# Interface substitutions in a minibinder against sporulation protein YabP

Target, YabP from a Clostridiales bacterium: MEKNRQGGQSNVVLLAREKLTASGIYEVTGFDEMQIEAKTAQGLLLIRGSGLHIESFDAESGELAMTGRVDGLVYTDREQKRGFLAGLLR

Starting minibinder, 70 residues: MSEKELKRINRIKFIFILIEQSEKLLGRAKENIEKGSKESLKEAKDLFEQIDRHFERIKEDLKILIKEAQ

Predicted starting complex, target first:
């Protein structure tokens, strides 16, 4: 099904800052209770918050569901902005 | 739930996510090797590099879980 690694469309739905679903997630590269880091068709997605937990992730469909208090969502196009994003997410 | 307990649960969940991602990448890498074109072989190499990163993280998280299991 997934024939185009970076060609898809990624959408994010955030409900009440406590439940988030996302599509078009190619890879979860980082995860703990304060942040989730994932590669998407629209760049690297950083989700910051507290009490974060991934309820489910389906690597085939690229569907992610998580819970926890969400404080921010940040996209970046390049890993070279790592220092800037780390400061922004603190 | 305590912060320590949540960290442990999340660590285990991430290990499972990394395993699932690696299974998918292995299947794709096999398909690309079978195709055999220069582009497909380059993709297979990149897929294995990604799998390597997943396995390194899995081993690191397992070391922590083993230490904490006592």
């Amino acid at each position: 099904m997934e024939k185009n690694r970076q060609g898809g469309q990624s959408n994010v739905v955030l409900l009440a800052r406590e439940k988030l679903t996302a599509s078009g997630i190619y890879e979860v590269t980082g995860f703990d209770e304060m942040q989730i880091e994932a590669k998407t068709a629209q760049g690297l997605l950083l989700i910051r918050g507290s009490g974060l937990h991934i309820e489910s992730f389906d690597a085939e469909s690229g569907e992610l569901a998580m819970t926890g208090r969400v404080d921010g969502l940040v996209y970046t196009d390049r890993e070279q902005k790592r220092g800037f994003l780390a400061g922004l997410l603190r | 739930m305590s912060e320590k307990e949540l960290k442990r649960i999340n660590r285990i969940k991430f290990i499972f996510i990394l395993i699932e991602q690696s299974e998918k990448l292995l299947g794709r890498a096999k398909e690309n090797i079978e195709k055999g074109s220069k582009e497909s072989l380059k993709e297979a190499k990149d897929l294995f590099e990604q799998i390597d990163r997943h396995f390194e993280r899995i081993k690191e998280d397992l070391k922590i879980l083993i230490k904490e299991a006592q």

The site lies mainly on the target strands spanning Glu27 to Asp32 and His53 to Asp58. Target Val28, Phe31, Ile54 and Phe57 provide a hydrophobic surface, bordered by the acidic Glu27, Glu33, Asp58 and Glu60. Helix 1 of the binder makes most of the starting contacts, while helix 2 reaches target Glu27. All structures and binding effects described here come from computation, and none is an experimental observation.

Each mutant is compared with the parent sequence, meaning the best design up to that point. Substitutions always refer to the binder.

## Both helices against the target strands

The mutant p.Arg28Ser + p.Glu43Trp + p.Gln50Arg + p.His54Arg ranks far lower than the starting design. In the parent sequence, binder Gln50 and His54 both hydrogen-bond to target Glu27, binder Arg28 lies near the like-charged target Arg5, and binder Glu43 makes no lasting contact. Arginines might seem suited to a glutamate, but the mutant cannot be placed reliably, and no single substitution can be blamed.

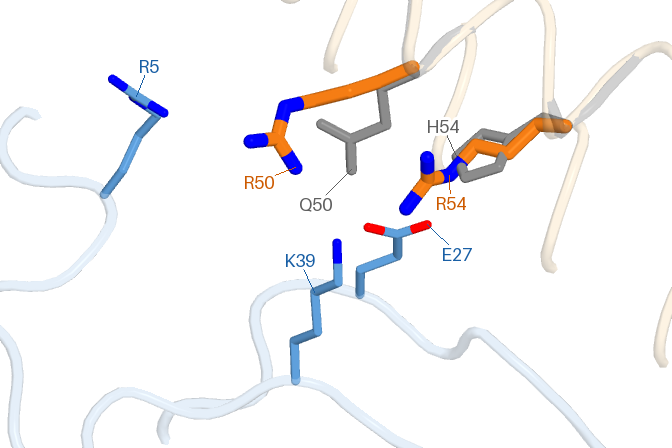
Binder p.His54Arg and p.Gln50Arg are overlaid on the parent pose, with old side chains gray, new ones orange, and target Arg5, Glu27 and Lys39 blue. The close-ups each come from a single predicted structure, whose polar contacts are dashed; a bond that most other predictions lack is treated as absent in the text.

The combination p.Leu6Asn + p.Lys13Gln + p.Phe14Gly + p.Arg53Gln is strongly disfavored by the calculation. Binder Phe14 originally covers target Val28 through Phe31, binder Leu6 rests against target Glu33 and Gly51, and binder Lys13 contacts target Phe31 and the Glu55 backbone. No dependable binding geometry remains. Lost nonpolar surface and a helix-weakening glycine may outweigh any relief of repulsion between binder Arg53 and target Lys39.

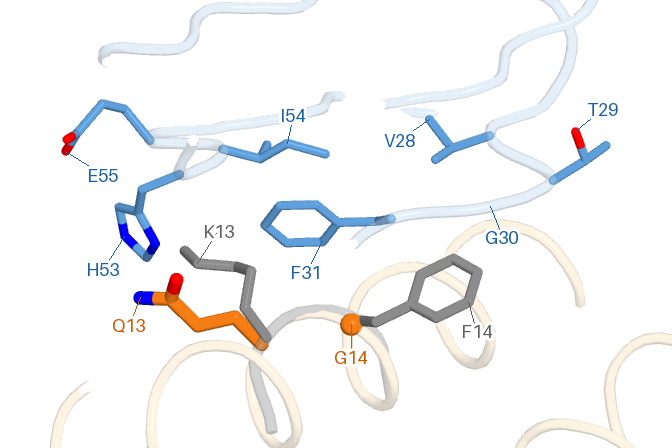
Binder p.Lys13Gln and p.Phe14Gly are overlaid on the parent pose beside target Val28 to Phe31 and His53 to Glu55.

On its own, p.His54Tyr is predicted to diminish binding sharply. The histidine on helix 2 hydrogen-bonds to target Glu27, whereas the tyrosine mutant has no well-defined placement. Tyrosine can also donate a hydrogen bond, so its longer reach and greater bulk are the likelier difficulty.

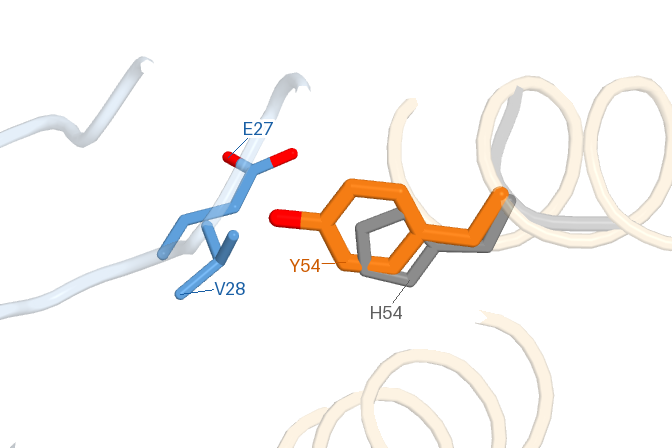
Binder p.His54Tyr is superposed on the parent pose near target Glu27 and Val28.

## Target Glu33 and the hydrophobic surface

With p.Lys7Asp, predicted binding is greatly reduced. Binder Lys7, early in helix 1, lies against target Glu33 and forms a salt bridge with it. Aspartate would turn that attraction into repulsion, which plausibly explains why the modelled complex becomes uncertain.

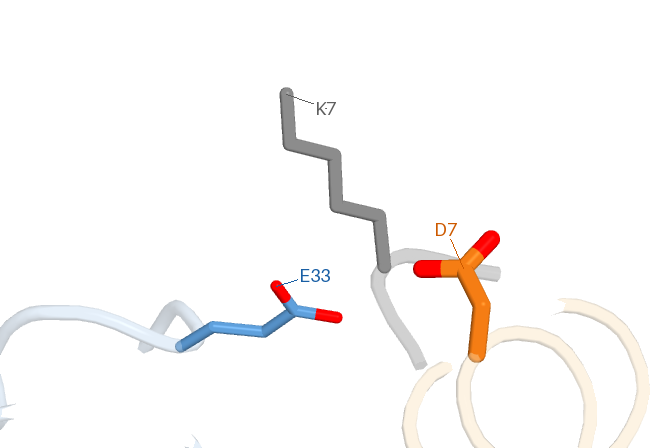
Binder p.Lys7Asp is shown with target Glu33.

The conservative substitution p.Arg57Lys gives a much poorer predicted binder. Binder Arg57, on helix 2, only grazes target Thr29 and Phe31, yet the mutant finds no convincing fit. Positive charge alone appears insufficient here, although these faint contacts do not explain the size of the effect.

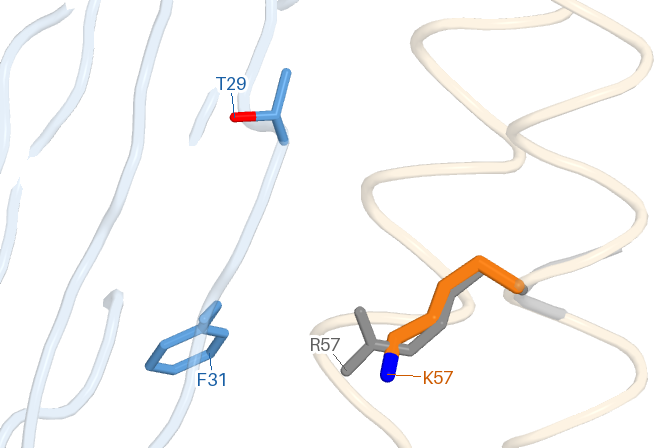
Binder p.Arg57Lys is overlaid on the parent pose beside target Thr29 and Phe31.

The calculation heavily disfavors p.Ile17Met. Binder Ile17 sits in the middle of helix 1 among target Val28, Ile54 and Phe57, and with methionine the binding mode is unresolved. Both residues are hydrophobic, suggesting that this patch prefers a compact, branched side chain to a longer, flexible one.

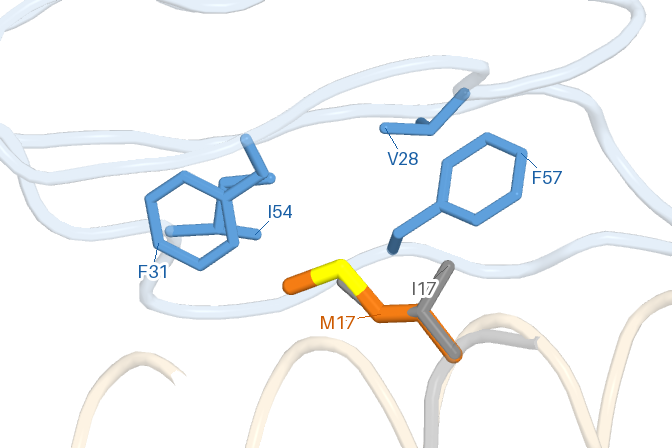
Binder p.Ile17Met is superposed on the parent pose among target Val28, Phe31, Ile54 and Phe57.

The mutant p.Arg57Asn ranks far below the parent sequence. Asparagine lacks both the length and the charge of the arginine that brushes target Thr29 and Phe31, and no trustworthy complex emerges. Together with the lysine result, this suggests a role specific to arginine that the contacts do not reveal.

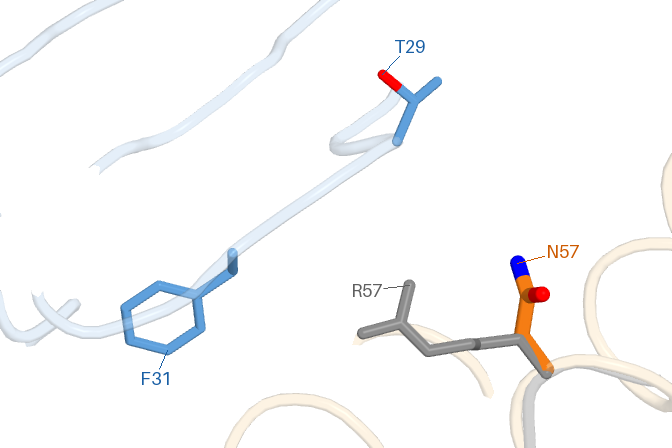
Binder p.Arg57Asn is laid over the parent pose near target Thr29 and Phe31.

For p.Leu6Ile + p.Lys7Arg + p.Phe14Ile + p.Glu20Asp, predicted binding is markedly reduced. The original helix 1 residues form a line of contacts from target Glu33 and Gly51, across Val28 to Phe31, to Ala59. The mutant keeps their charges and broad hydrophobic character but cannot be positioned with confidence, so shape probably matters at one or more of these sites.

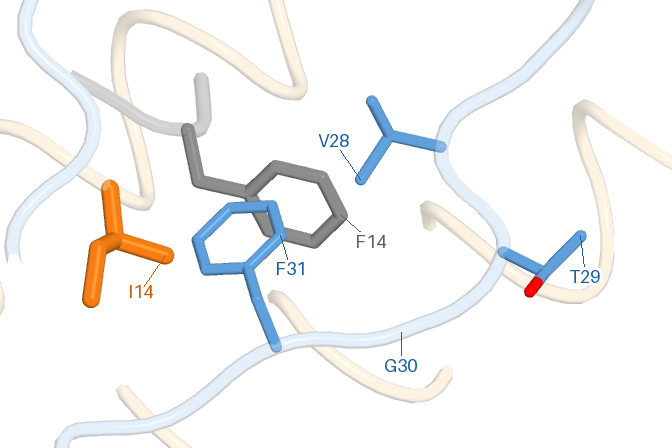
Binder p.Phe14Ile is shown with target Val28, Thr29, Gly30 and Phe31.

The mutant p.Asn10Tyr + p.Ile17Phe + p.Glu43Gln + p.His54Gln is a far poorer predicted binder. Binder Asn10 normally touches target Phe31 and hydrogen-bonds to target His53 and the Leu52 backbone. Aromatic rings at binder positions 10 and 17 may crowd the interface, and the bond from binder His54 to target Glu27 is also at stake. The new contacts cannot be assigned.

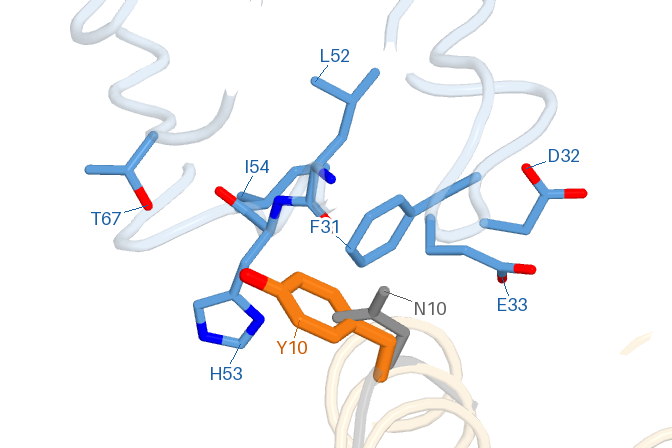
Binder p.Asn10Tyr is overlaid on the parent pose near target Phe31 to Glu33 and Leu52 to Ile54.

The substitution p.Leu18Val is predicted to diminish binding substantially. Binder Leu18 has only marginal contact with target Val28, which does not account for the loss of a reliable pose. Valine might weaken helix 1 or the binder's internal packing.

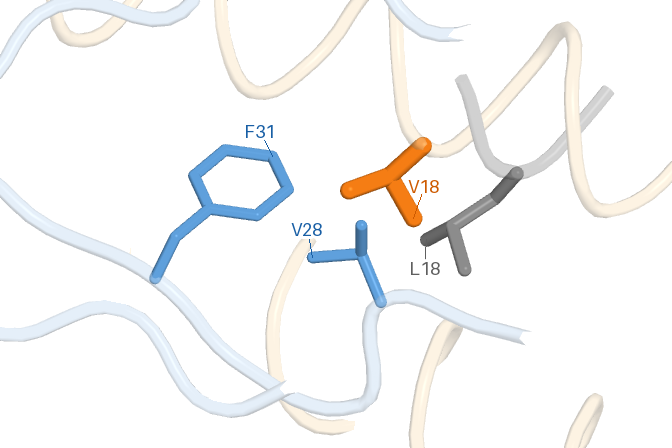
Binder p.Leu18Val is shown beside target Val28 and Phe31.

## Around target Glu27 and the Ala59 loop

With p.Gln50Met, the design ranks much lower. Methionine cannot reproduce the hydrogen bond from binder Gln50 to target Glu27, and the mutant's position on the target is uncertain. A nonpolar side chain may be poorly suited to this charged edge of the site.

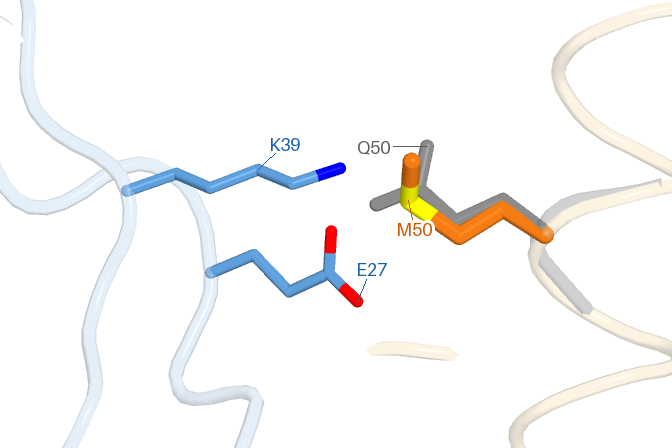
Binder p.Gln50Met is superposed on the parent pose near target Glu27 and Lys39.

The mutant p.Gln21Tyr is strongly disfavored by the calculation. Binder Gln21 nestles against target Glu27, Val28 and Phe57 and hydrogen-bonds to the Val28 backbone. No clear binding mode is found with tyrosine, whose rigid ring probably cannot meet that backbone as the amide does.

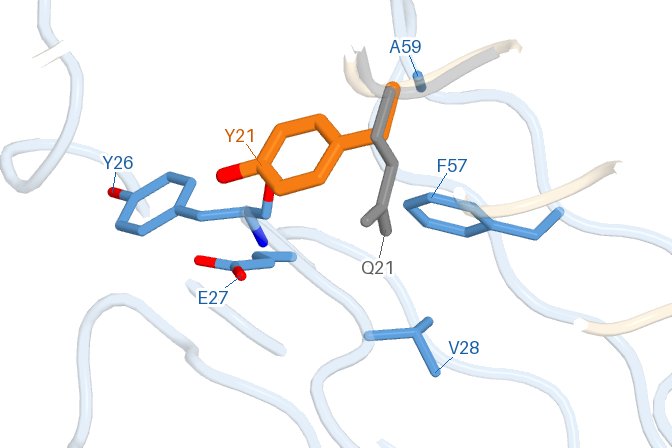
Binder p.Gln21Tyr is overlaid on the parent pose among target Tyr26, Glu27, Val28, Phe57 and Ala59.

The set p.Ile9Val + p.Lys13Ile + p.Phe14Val + p.Glu20Trp greatly reduces predicted binding. In the parent sequence, binder Ile9 skims target His53, while binder Lys13 and Glu20 hydrogen-bond to the target backbone at Glu55 and Ala59, respectively. Losing those polar side chains and the ring of binder Phe14 could explain the ill-defined complex, even though repulsion from target Asp58 would be removed.

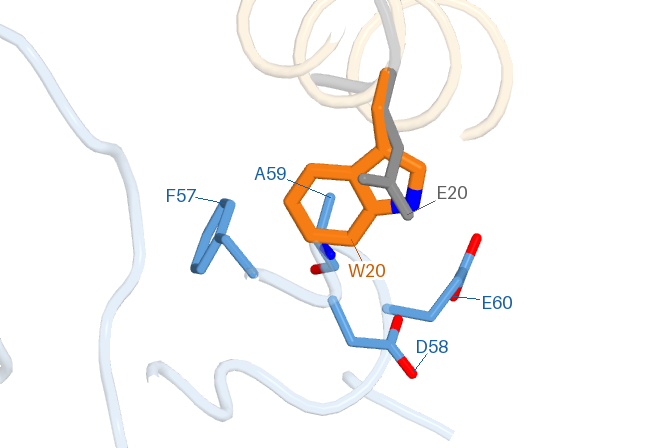
Binder p.Glu20Trp is laid over the parent pose beside target Phe57, Asp58, Ala59 and Glu60.

The set p.Lys24Tyr + p.Glu43Asn + p.Leu47Phe + p.Gln50Glu is predicted to boost binding, and all four substitutions enter the parent sequence. Binder Tyr24 still lies against target Ala59 and Glu60, though without the lysine's hydrogen bond to the Ala59 backbone. Binder positions 43 and 47 previously made no persistent contact; now Phe47 rests on target Asn4, and binder Asn43 lightly touches the same residue. Binder Glu50 exchanges the glutamine's hydrogen bond to target Glu27 for a salt bridge with target Arg5.

There are apparent costs, since binder Glu50 sits against the like-charged target Glu27 and binder Glu20 no longer leans on target Ala59. Engagement of the target's N-terminal segment plausibly outweighs them, but the gain cannot be assigned to any one substitution.

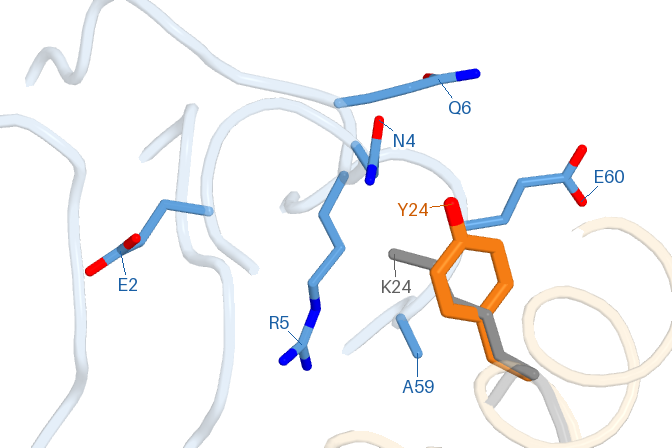
Binder p.Lys24Tyr is shown with target Glu2, Asn4, Arg5, Gln6, Ala59 and Glu60.

In this background, p.Gln21Asp ranks far lower. Binder Gln21 still contacts target Glu27 and Phe57 and bonds to the Val28 backbone, whereas the mutant lacks a credible pose. Aspartate is shorter, ordinarily cannot donate a side-chain hydrogen bond, and would bring negative charge near target Glu27; any of these could contribute.

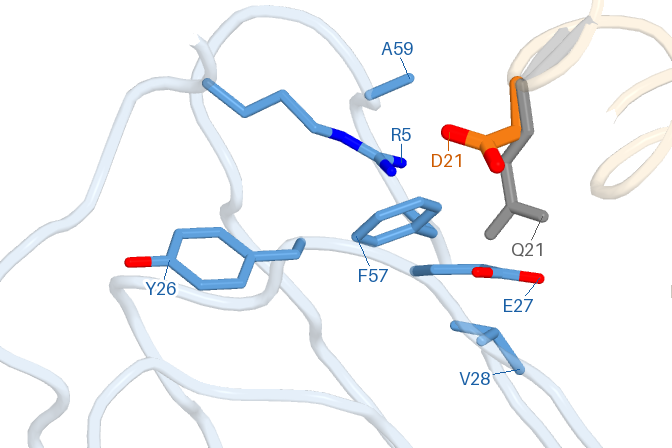
Binder p.Gln21Asp is superposed on the parent pose near target Arg5, Glu27, Val28 and Phe57.

## Helix 2 and the middle of helix 1

The substitution p.Glu56Ala yields a better predicted binder and is carried forward. Neither glutamate nor alanine at this helix 2 position contacts the target consistently, although binder Phe47 gains a contact with target Glu2. The effect is presumably indirect, perhaps reflecting alanine's preference for helices or reduced negative charge on a binder facing an acidic site.

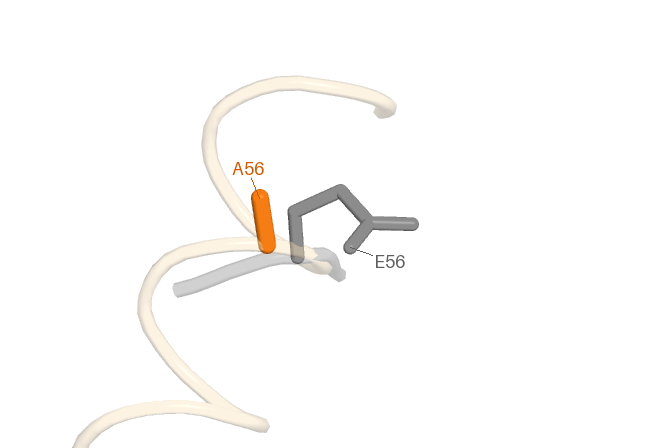
Binder p.Glu56Ala is shown with no target residue near enough to be drawn.

The combination p.Asn10Phe + p.Leu18Trp + p.Gln21Arg + p.His54Asn is heavily disfavored by the calculation. It replaces binder residues that hydrogen-bond to target Leu52, His53, Val28 and Glu27, and adds considerable bulk to helix 1. The complex is no longer predicted with any certainty. Crowding and lost polar contacts are both reasonable causes.

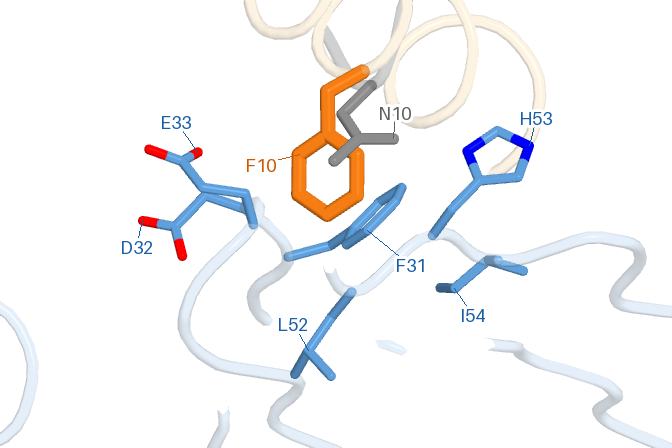
Binder p.Asn10Phe is overlaid on the parent pose beside target Phe31 to Glu33 and Leu52 to Ile54.

With p.Gln21Thr, predicted binding is sharply reduced. Threonine is polar and neutral but probably too short to reach the target Val28 backbone while touching Glu27 and Phe57, and its contacts remain undetermined. Alongside the other replacements here, this points to a need for both the length and the amide of glutamine.

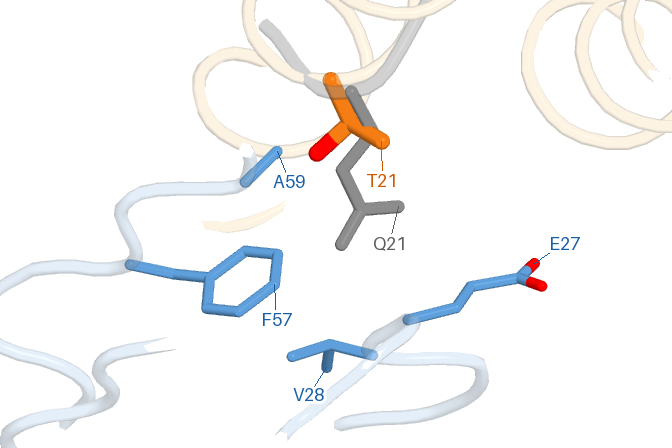
Binder p.Gln21Thr is shown with target Glu27, Val28, Phe57 and Ala59.

The mutant p.Asn43Arg is a much poorer predicted binder. Binder Asn43 makes glancing contact with target Met1 and Glu2, whereas arginine finds no stable partner on the target. A hydrogen bond from binder Asn32 to target Glu2 also disappears. The longer side chain may unsettle the target's N-terminus, though these small changes only partly explain so large a drop.

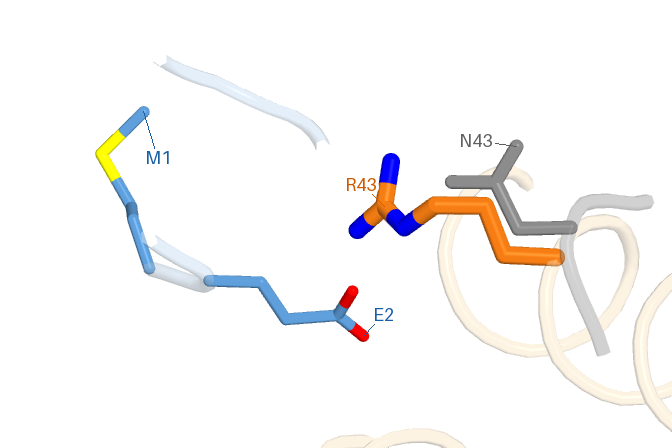
Binder p.Asn43Arg is shown beside target Met1 and Glu2.

## The interface as a whole

The best design carries p.Lys24Tyr + p.Glu43Asn + p.Leu47Phe + p.Gln50Glu + p.Glu56Ala. It ranks far higher than the starting design, and its interface is predicted with confidence.

Final minibinder: MSEKELKRINRIKFIFILIEQSEYLLGRAKENIEKGSKESLKNAKDFFEEIDRHFARIKEDLKILIKEAQ

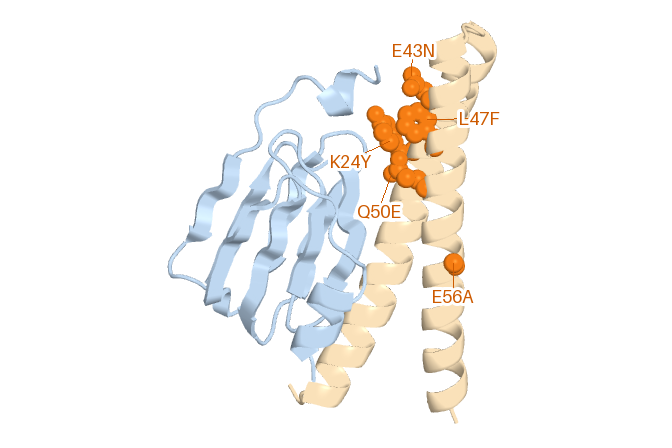
The whole final complex is shown with the target pale blue, the binder pale orange, and side chains that differ from the start as orange spheres.

The predictions favor a closely fitted helix 1, with an aromatic Phe14 over target Val28 to Phe31 and a branched Ile17 among target Val28, Phe31, Ile54 and Phe57. Around them, the binder's Asn10 and Gln21 amides and Lys13 bond to the target backbone, positive binder Lys7 faces target Glu33, and binder His54 bonds to target Glu27. Single substitutions support the choices at positions 7, 17, 21 and 54, while those at 10, 13 and 14 rest on contacts and combined mutants.

The predictions also favor extending the interface to the target's N-terminal segment with aromatic and complementary polar side chains. In the final model, binder Tyr24 hydrogen-bonds to target Asn4, binder Phe47 lies against target Glu2 and Arg5, binder Glu50 pairs with target Arg5, and binder Arg28 and Asn32 engage target Glu2. Alanine is preferred to glutamate at binder position 56.

Changes to avoid, according to the calculation, include aspartate at binder position 7, methionine at 17 or 50, arginine at 43, tyrosine at 54, and shorter or bulkier residues at 21. Binder Leu18 and Arg57 are also best retained, since even conservative replacements of these lightly contacting residues are predicted to diminish binding greatly.